The target is the bacterial protein CheW.

Target sequence: MSDITTLQYLTFALGEEVFALETGCVREVIELVPVTRIPKTPPFMRGVINLRGHAVPVVDLRIKFDMPTAHDTVNTCIIIVDVEVEGENCYMGAIVDSVREVFEMTSDQINPPPRMGTSIRADFIRGMGKQNEEFIMILDIGKVFSQEELALVLEKEGTEA

Starting nanobody, numbered sequentially rather than by an antibody scheme: QVQLQESGGGLVQAGGSLRLSCTVSGRISIPATMGWFRQAAGKGREFVAAMRWLFGTTYHTDSVKGRFTISKDSAKNTMYLQMNSLKPEDTAVYYCAHQRSSGIDVDDEYYYNWGQGTQVTVSS

Folding the sequences together gives this model.
Amino acid sequence: MSDITTLQYLTFALGEEVFALETGCVREVIELVPVTRIPKTPPFMRGVINLRGHAVPVVDLRIKFDMPTAHDTVNTCIIIVDVEVEGENCYMGAIVDSVREVFEMTSDQINPPPRMGTSIRADFIRGMGKQNEEFIMILDIGKVFSQEELALVLEKEGTEA
Amino acid sequence: QVQLQESGGGLVQAGGSLRLSCTVSGRISIPATMGWFRQAAGKGREFVAAMRWLFGTTYHTDSVKGRFTISKDSAKNTMYLQMNSLKPEDTAVYYCAHQRSSGIDVDDEYYYNWGQGTQVTVSS
Repeated sequence: MSDITTLQYLTFALGEEVFALETGCVREVIELVPVTRIPKTPPFMRGVINLRGHAVPVVDLRIKFDMPTAHDTVNTCIIIVDVEVEGENCYMGAIVDSVREVFEMTSDQINPPPRMGTSIRADFIRGMGKQNEEFIMILDIGKVFSQEELALVLEKEGTEA
Repeated sequence: QVQLQESGGGLVQAGGSLRLSCTVSGRISIPATMGWFRQAAGKGREFVAAMRWLFGTTYHTDSVKGRFTISKDSAKNTMYLQMNSLKPEDTAVYYCAHQRSSGIDVDDEYYYNWGQGTQVTVSS
């Protein structure tokens, strides 16, 4: 009878909006480090970073979601996630305005997302949760990255040297 | 930006206990991993323990497992190292530091903001 699962979520901010990722896909959070640009990539692709000798492509979620501002501050972070691209796991970085906390939520506490008049595509959103009277939009990070976009960018950044 | 200050060191008999504190002044910038290192006279700096601040995960080097416990008090911006069953080989200057990330690294090259250190001397 206890088929309700409990999962951990990492909350973060994009502008005034609060989002979350399931921590199962989160490798780590790092502070913003110098990003090496890859020419002729979409605007939301900031480039690549060196993470312990590995080249990791970085997406700016503020730009991907058409947020009003993409100003970097001392709070700007990169969330490193493990995503599957064409049957292979790879690391991707997601730039966010700040990281808040990790909290637990049961599966029955997650509701279908209402449309809130944002530019964020509905298929990027797994659901909506609530913490401390604050609504939290839970992303499906695997859906946020187009397989074709990821394959194209990974091929280009794989030739960096 | 972030300043770290160790305290709680001193002289203790073998088998005794000490609790080190690392007080963070200013804002914890990124929810980065914080760690304890130690350096005995004439030796290199050695990893002791770390805590992923954001996730609460802790890691201890094998020589201190079961004797040392790393913890935090977020309201006081303080990390602790409870050291029990102390041995003379634990004698060292103990430093706290933090990484630029929430991962765990045992090499001191990945830690950038260091305290001044506190001496722990364990007599036989």

All structures and outcomes described here are computed, and none has been measured in an experiment.

The first mutant is Ser102Asp/Asp105Glu/Tyr112Arg, all in the binder's CDR3. Ser102 hydrogen bonds to the backbone of target Val29, Asp105 forms a salt bridge with target Arg52, and Tyr112 grazes target Glu31. The combination is computed to be unfavorable. It yields no reliable binding pose, and no single mutation can be blamed.

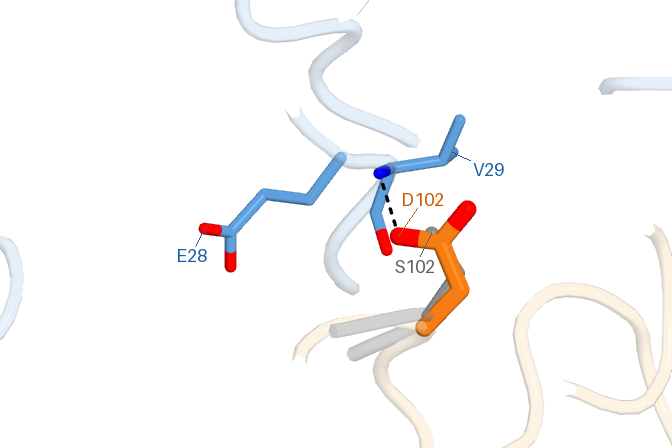
Ser102Asp near target Glu28 and Val29, with the old side chain in gray, the new one in orange and target residues in blue. These views use one predicted model apiece and draw its polar contacts as dashes; a bond that most other predictions lack is treated as absent in the text.

Ser102Asp alone changes the serine that pairs with target Val29 through both its backbone and its hydroxyl. The modelled interface deteriorates, and the binder cannot be placed with confidence. A carboxylate cannot donate the hydroxyl's hydrogen bond, and target Glu28 may also repel it.

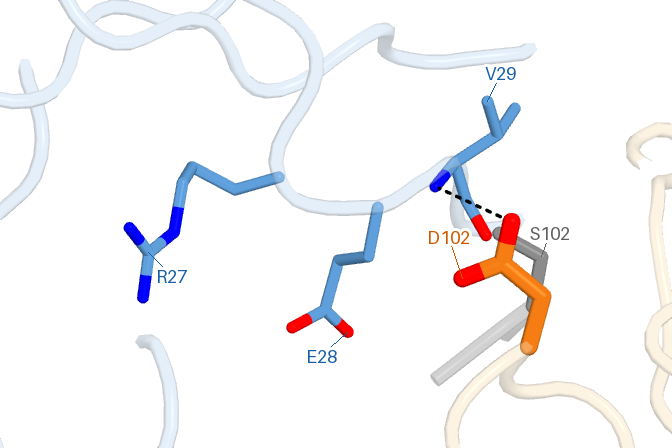
Ser102Asp beside target Arg27, Glu28 and Val29.

Ser29Tyr enlarges a CDR1 residue that only brushes target Asn75. This is computed to be unfavorable. The pose becomes uncertain, perhaps because the ring lacks room, though so faint an original contact explains little.

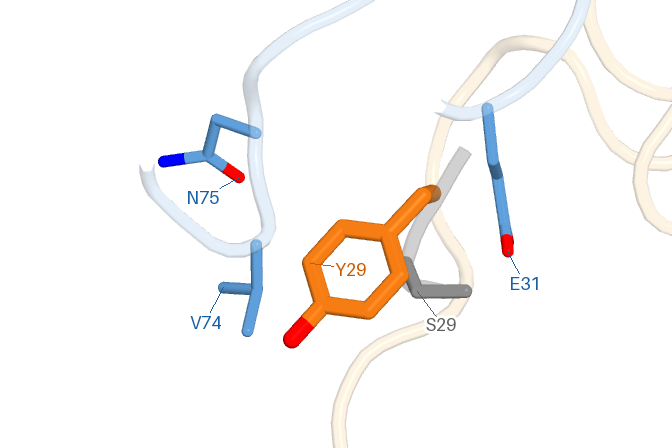
Ser29Tyr near target Glu31, Val74 and Asn75.

Ile30Thr alters a CDR1 side chain lying against target Ile30, Glu31 and Cys77. The modelled interface deteriorates, with no dependable pose. The starting design may rely on nonpolar packing here that the smaller, polar threonine cannot supply.

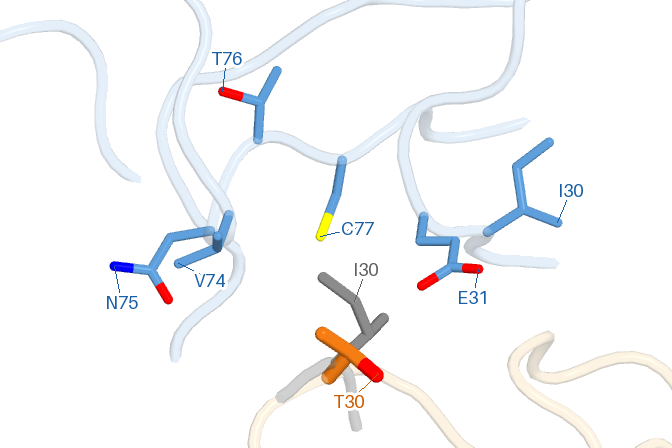
Ile30Thr with target Ile30, Glu31 and the stretch from Val74 to Cys77.

In Leu54Ile/Asp105Asn/Tyr110Ser, CDR2's Leu54 rests on target Leu10, Val99, Glu101 and Val102, while Asp105 pairs with target Arg52 and Tyr110 skims it. The mutant is computed to be unfavorable and has no well-defined placement. Altered leucine packing or the lost charge could each contribute.

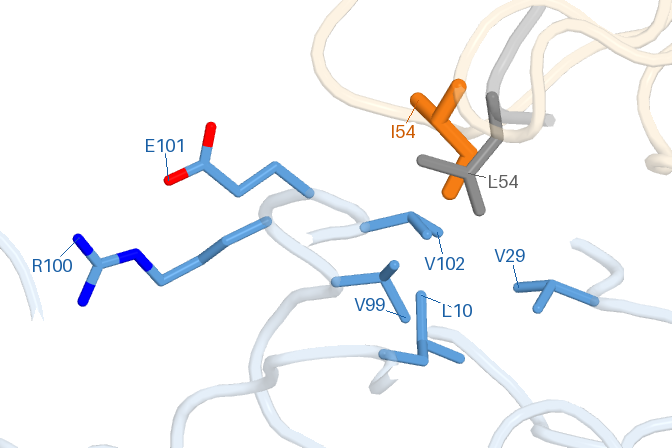
Leu54Ile among target Leu10, Val29 and Val99 to Val102.

Asp105Ser removes the binder carboxylate that pairs with target Arg52. The modelled interface deteriorates, and the pose is again unreliable. A short, neutral serine presumably cannot replace the salt bridge.

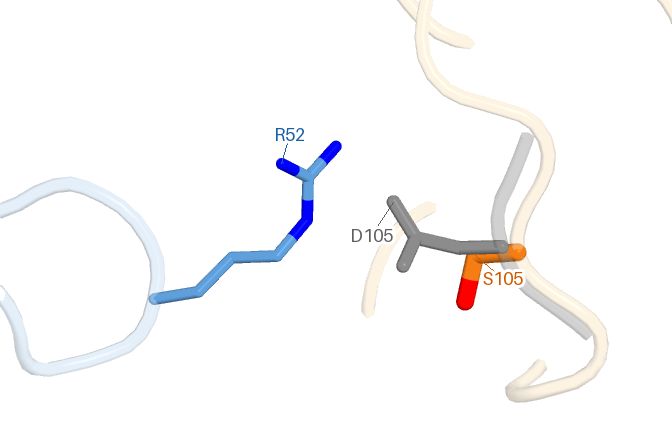
Ile30Leu/Arg100Ile/Tyr112Phe is not shown here; this is Asp105Ser laid onto the earlier design's pose, beside target Arg52.

Ile30Leu/Arg100Ile/Tyr112Phe changes the binder's contact with target Ile30, Glu31 and Cys77, along with Arg100, which holds Glu31 by a backbone hydrogen bond and a salt bridge, and Tyr112, which grazes it. The set is computed to be unfavorable, giving no trustworthy pose. Losing the arginine's charge is a plausible cause, but it is not isolated. The starting nanobody remains the best design so far.

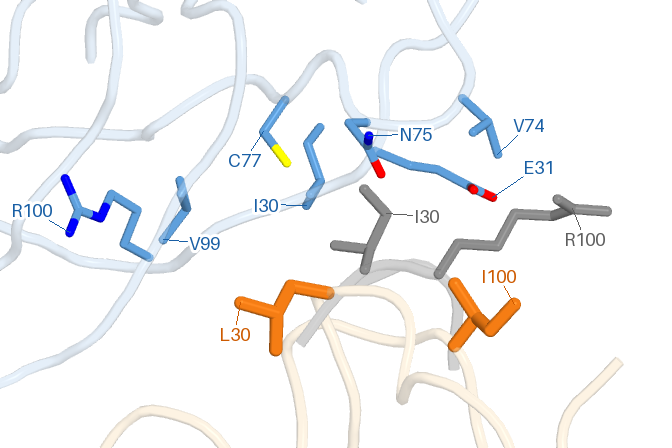
Ile30Leu and Arg100Ile near target Ile30, Glu31, Cys77 and Val99.

Arg52Ser shortens the binder's own Arg52, a CDR2 residue that hydrogen bonds to the backbone of target Arg27. The modelled interface improves, and the mutation is carried forward. The serine makes no lasting target contact, but CDR1 gains packing: Ser29 on target Glu31, Ile30 on target Val99 and Pro31 on target Val29. Removing a long, charged side chain may let the binder settle closer.

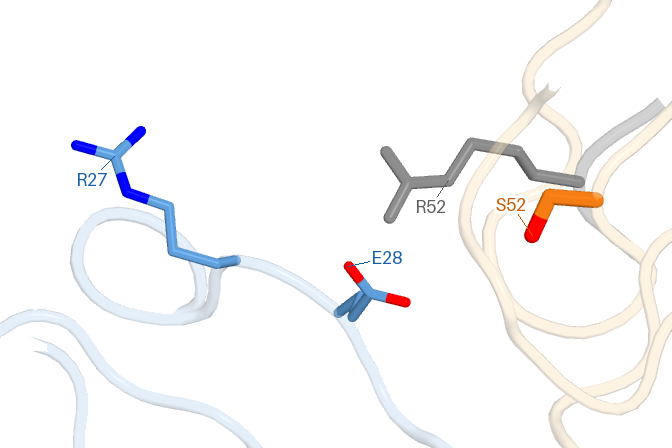
Binder Arg52Ser near target Arg27 and Glu28.

Leu54Val trims the leucine that now lies on target Leu10, Val29, Val99, Glu101 and Val102. Against the best design so far, the modelled interface deteriorates sharply. Valine only skims Leu10, Glu101 and Val102, and binder Ser29 loses a hydrogen bond to target Glu31. This largely hydrophobic patch appears to need leucine's reach.

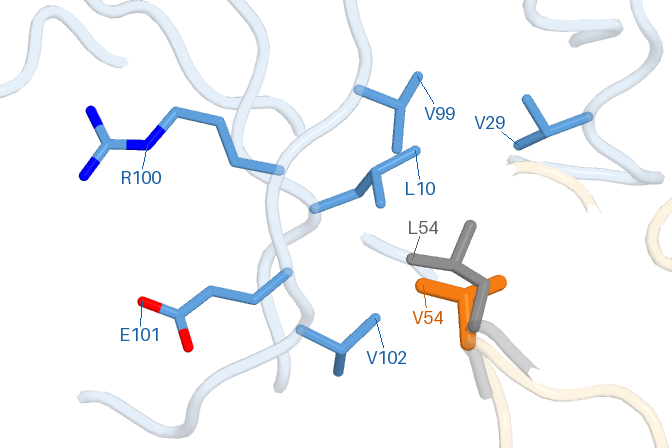
Leu54Val facing target Leu10, Val29 and Val99 to Val102.

Asp105Glu lengthens the binder acid that packs and forms a salt bridge with target Arg52. It is computed to be unfavorable. Glutamate hardly reaches the arginine despite keeping the charge, suggesting that the extra methylene misplaces the carboxylate.

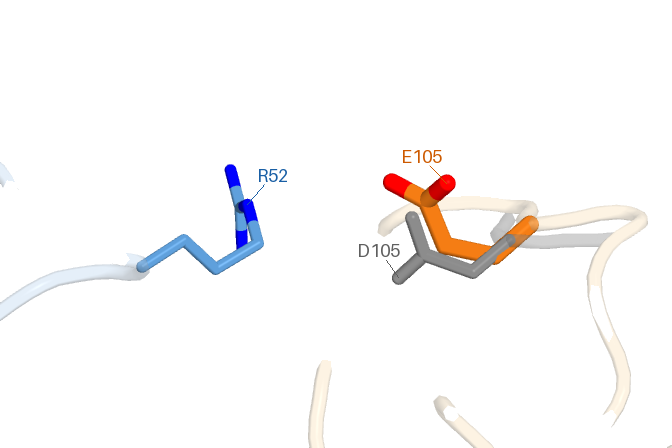
Asp105Glu beside target Arg52.

Pro31Val replaces the CDR1 proline that sits against target Val29, Ile30, Glu31 and Cys77. The mutation is computed to be favorable and is kept. Valine retains this packing except with Cys77, so the contacts do not explain the gain. Relief of proline's backbone constraint is one possibility.

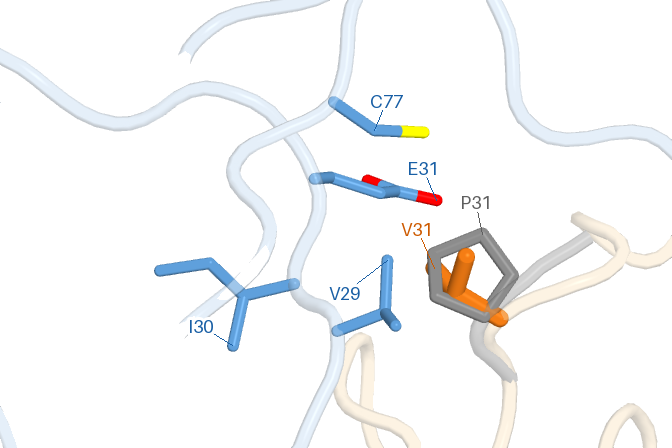
Pro31Val against target Val29, Ile30, Glu31 and Cys77.

Gly103Arg adds a side chain where CDR3 only brushes target Glu28 and Arg52. The modelled interface improves, making this the best design so far. Arg103 packs on both residues, although its charge lies close to the like charge of target Arg52. Binder Arg27 and Gln99 gain hydrogen bonds to target Asn75 and Arg52, respectively, while Ser29 loses its hydrogen bond to target Glu31 and Ser101 its packing on target Ile30. Added contact and the nearby acidic Glu28 probably outweigh the repulsion.

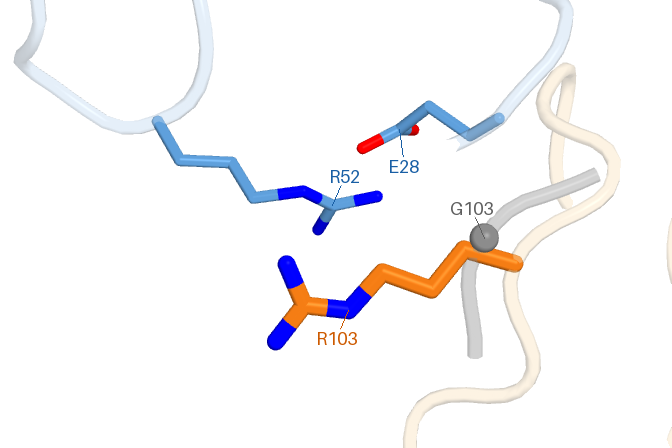
Gly103Arg with target Glu28 and Arg52.

Thr57Ser changes a CDR2 residue with no persistent target contact. The modelled interface is essentially unchanged, and threonine stays. Serine makes no lasting contact either, so the methyl group seems to matter little.

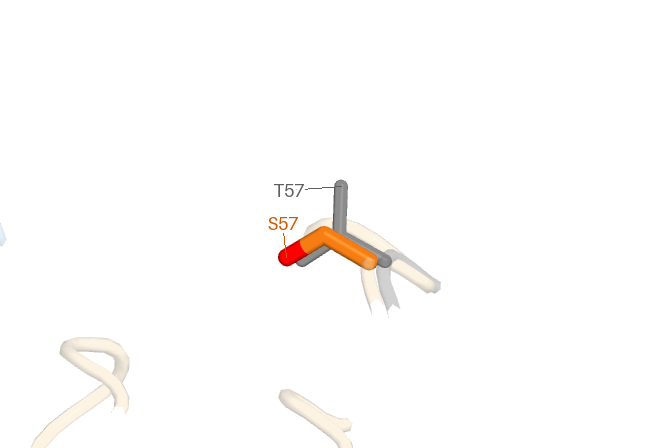
Thr57Ser, with no target residue close enough to be drawn.

In Ile30Lys/Trp53Leu/Tyr112Asp, binder Ile30 by now only grazes target Val99 and Arg100, while Trp53 and Tyr112 have no consistent target contact. The combination is computed to be favorable, and all three mutations are carried forward. Lys30 grazes the same residues, Leu53 and Asp112 stay clear, and Leu54 stops packing on target Glu101. These contacts do not account for the gain, and no one mutation can be credited. Position 30 may tolerate a polar residue now that it packs so little.

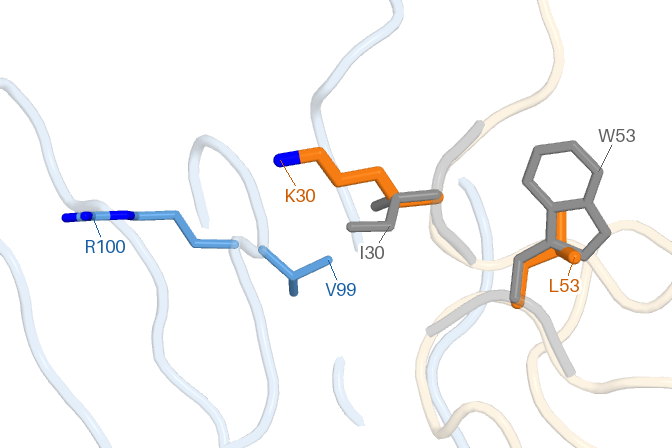
Ile30Lys and Trp53Leu, with target Val99 and Arg100.

Ser102Val puts a nonpolar side chain on the binder serine that hydrogen bonds to target Val29. This is computed to be strongly unfavorable. Valine keeps the backbone pairing and packs on target Glu28 and Val29, but the side-chain hydrogen bond disappears. Binder Ser101 gains packing on Glu28, while Arg103 loses the salt bridge it had formed there and Ser29 loses its packing on target Glu31. Extra packing apparently cannot replace the hydroxyl.

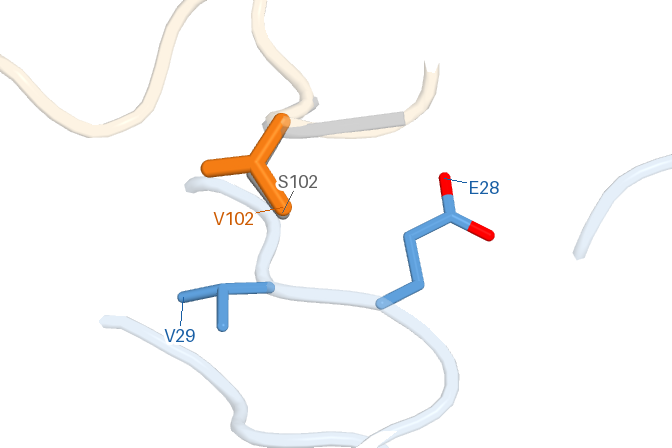
Ser102Val against target Glu28 and Val29.

Ser102Thr adds a methyl group to the same serine bonded to target Val29. The mutation is computed to be about neutral and is not kept. Threonine preserves the backbone and side-chain hydrogen bonds and packs on Val29, though binder Arg103 again loses its salt bridge to target Glu28. Since threonine resembles valine in shape, the hydroxyl is the likely difference.

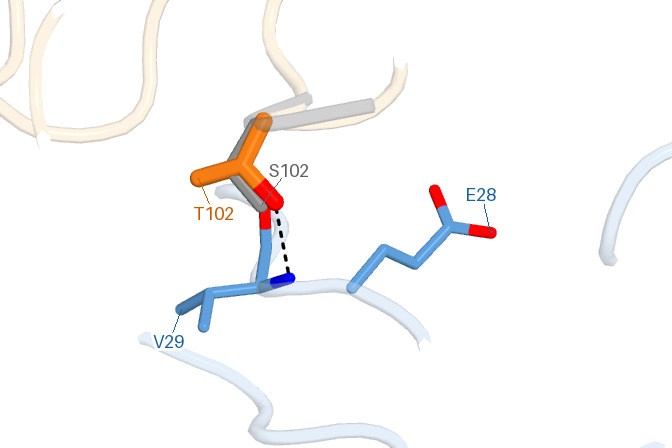
Ser102Thr against target Glu28 and Val29.

Gln99His replaces a CDR3 glutamine that hydrogen bonds to target Arg52. The modelled interface scores about the same, so glutamine stays. Histidine has no stable target contact, and binder Arg103 and Asp105 lose their salt bridges to target Glu28 and Arg52. The contacts do not explain why these losses cost so little.

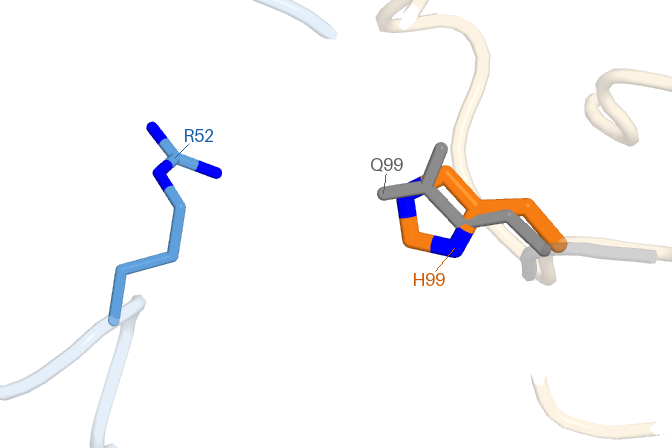
Gln99His near target Arg52.

The best design overall carries Ile30Lys/Pro31Val/Arg52Ser/Trp53Leu/Gly103Arg/Tyr112Asp. It is computed to be far more favorable than the start, and its interface is predicted with confidence.

Final sequence: QVQLQESGGGLVQAGGSLRLSCTVSGRISKVATMGWFRQAAGKGREFVAAMSLLFGTTYHTDSVKGRFTISKDSAKNTMYLQMNSLKPEDTAVYYCAHQRSSRIDVDDEYYDNWGQGTQVTVSS

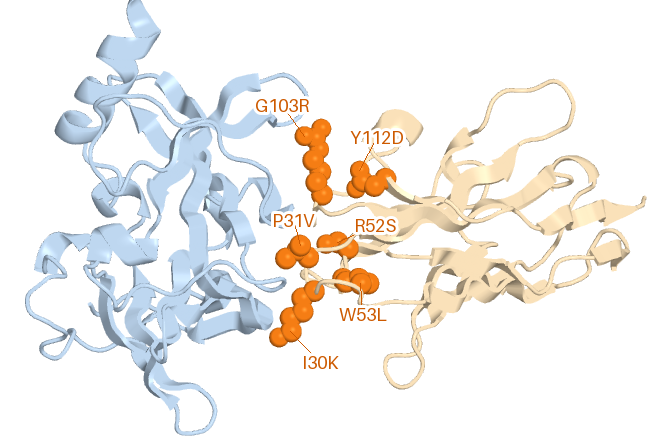
The final complex, with the target in pale blue, the binder in pale orange and side chains that differ from the start as orange spheres.

The predictions favor a binder whose CDR3 pairs with the target strand from Glu28 to Glu31. Binder position 102 needs a small hydroxyl side chain, serine or threonine, for the backbone of target Val29. Binder Arg100 holds target Glu31 through backbone and charge, although it was never mutated alone. Ser101 hydrogen bonds to target Glu28 and Arg52, and arginine is preferred over glycine at 103, beside the same residues. Target Arg52 is best met by aspartate at 105, with Gln99 and Tyr110 alongside.

The nonpolar contacts come from binder Leu54 on target Leu10, Val29 and Val102, from the untested Phe55 on target Thr23 and Val102, and from Val31 along target Val29 to Glu31. Serine is favored over arginine at binder position 52. The predictions argue against shortening Leu54, removing the hydroxyl at 102, and lengthening or neutralizing Asp105. Tyrosine at 29 and threonine at 30 are also disfavored, though both were tried only in the starting design.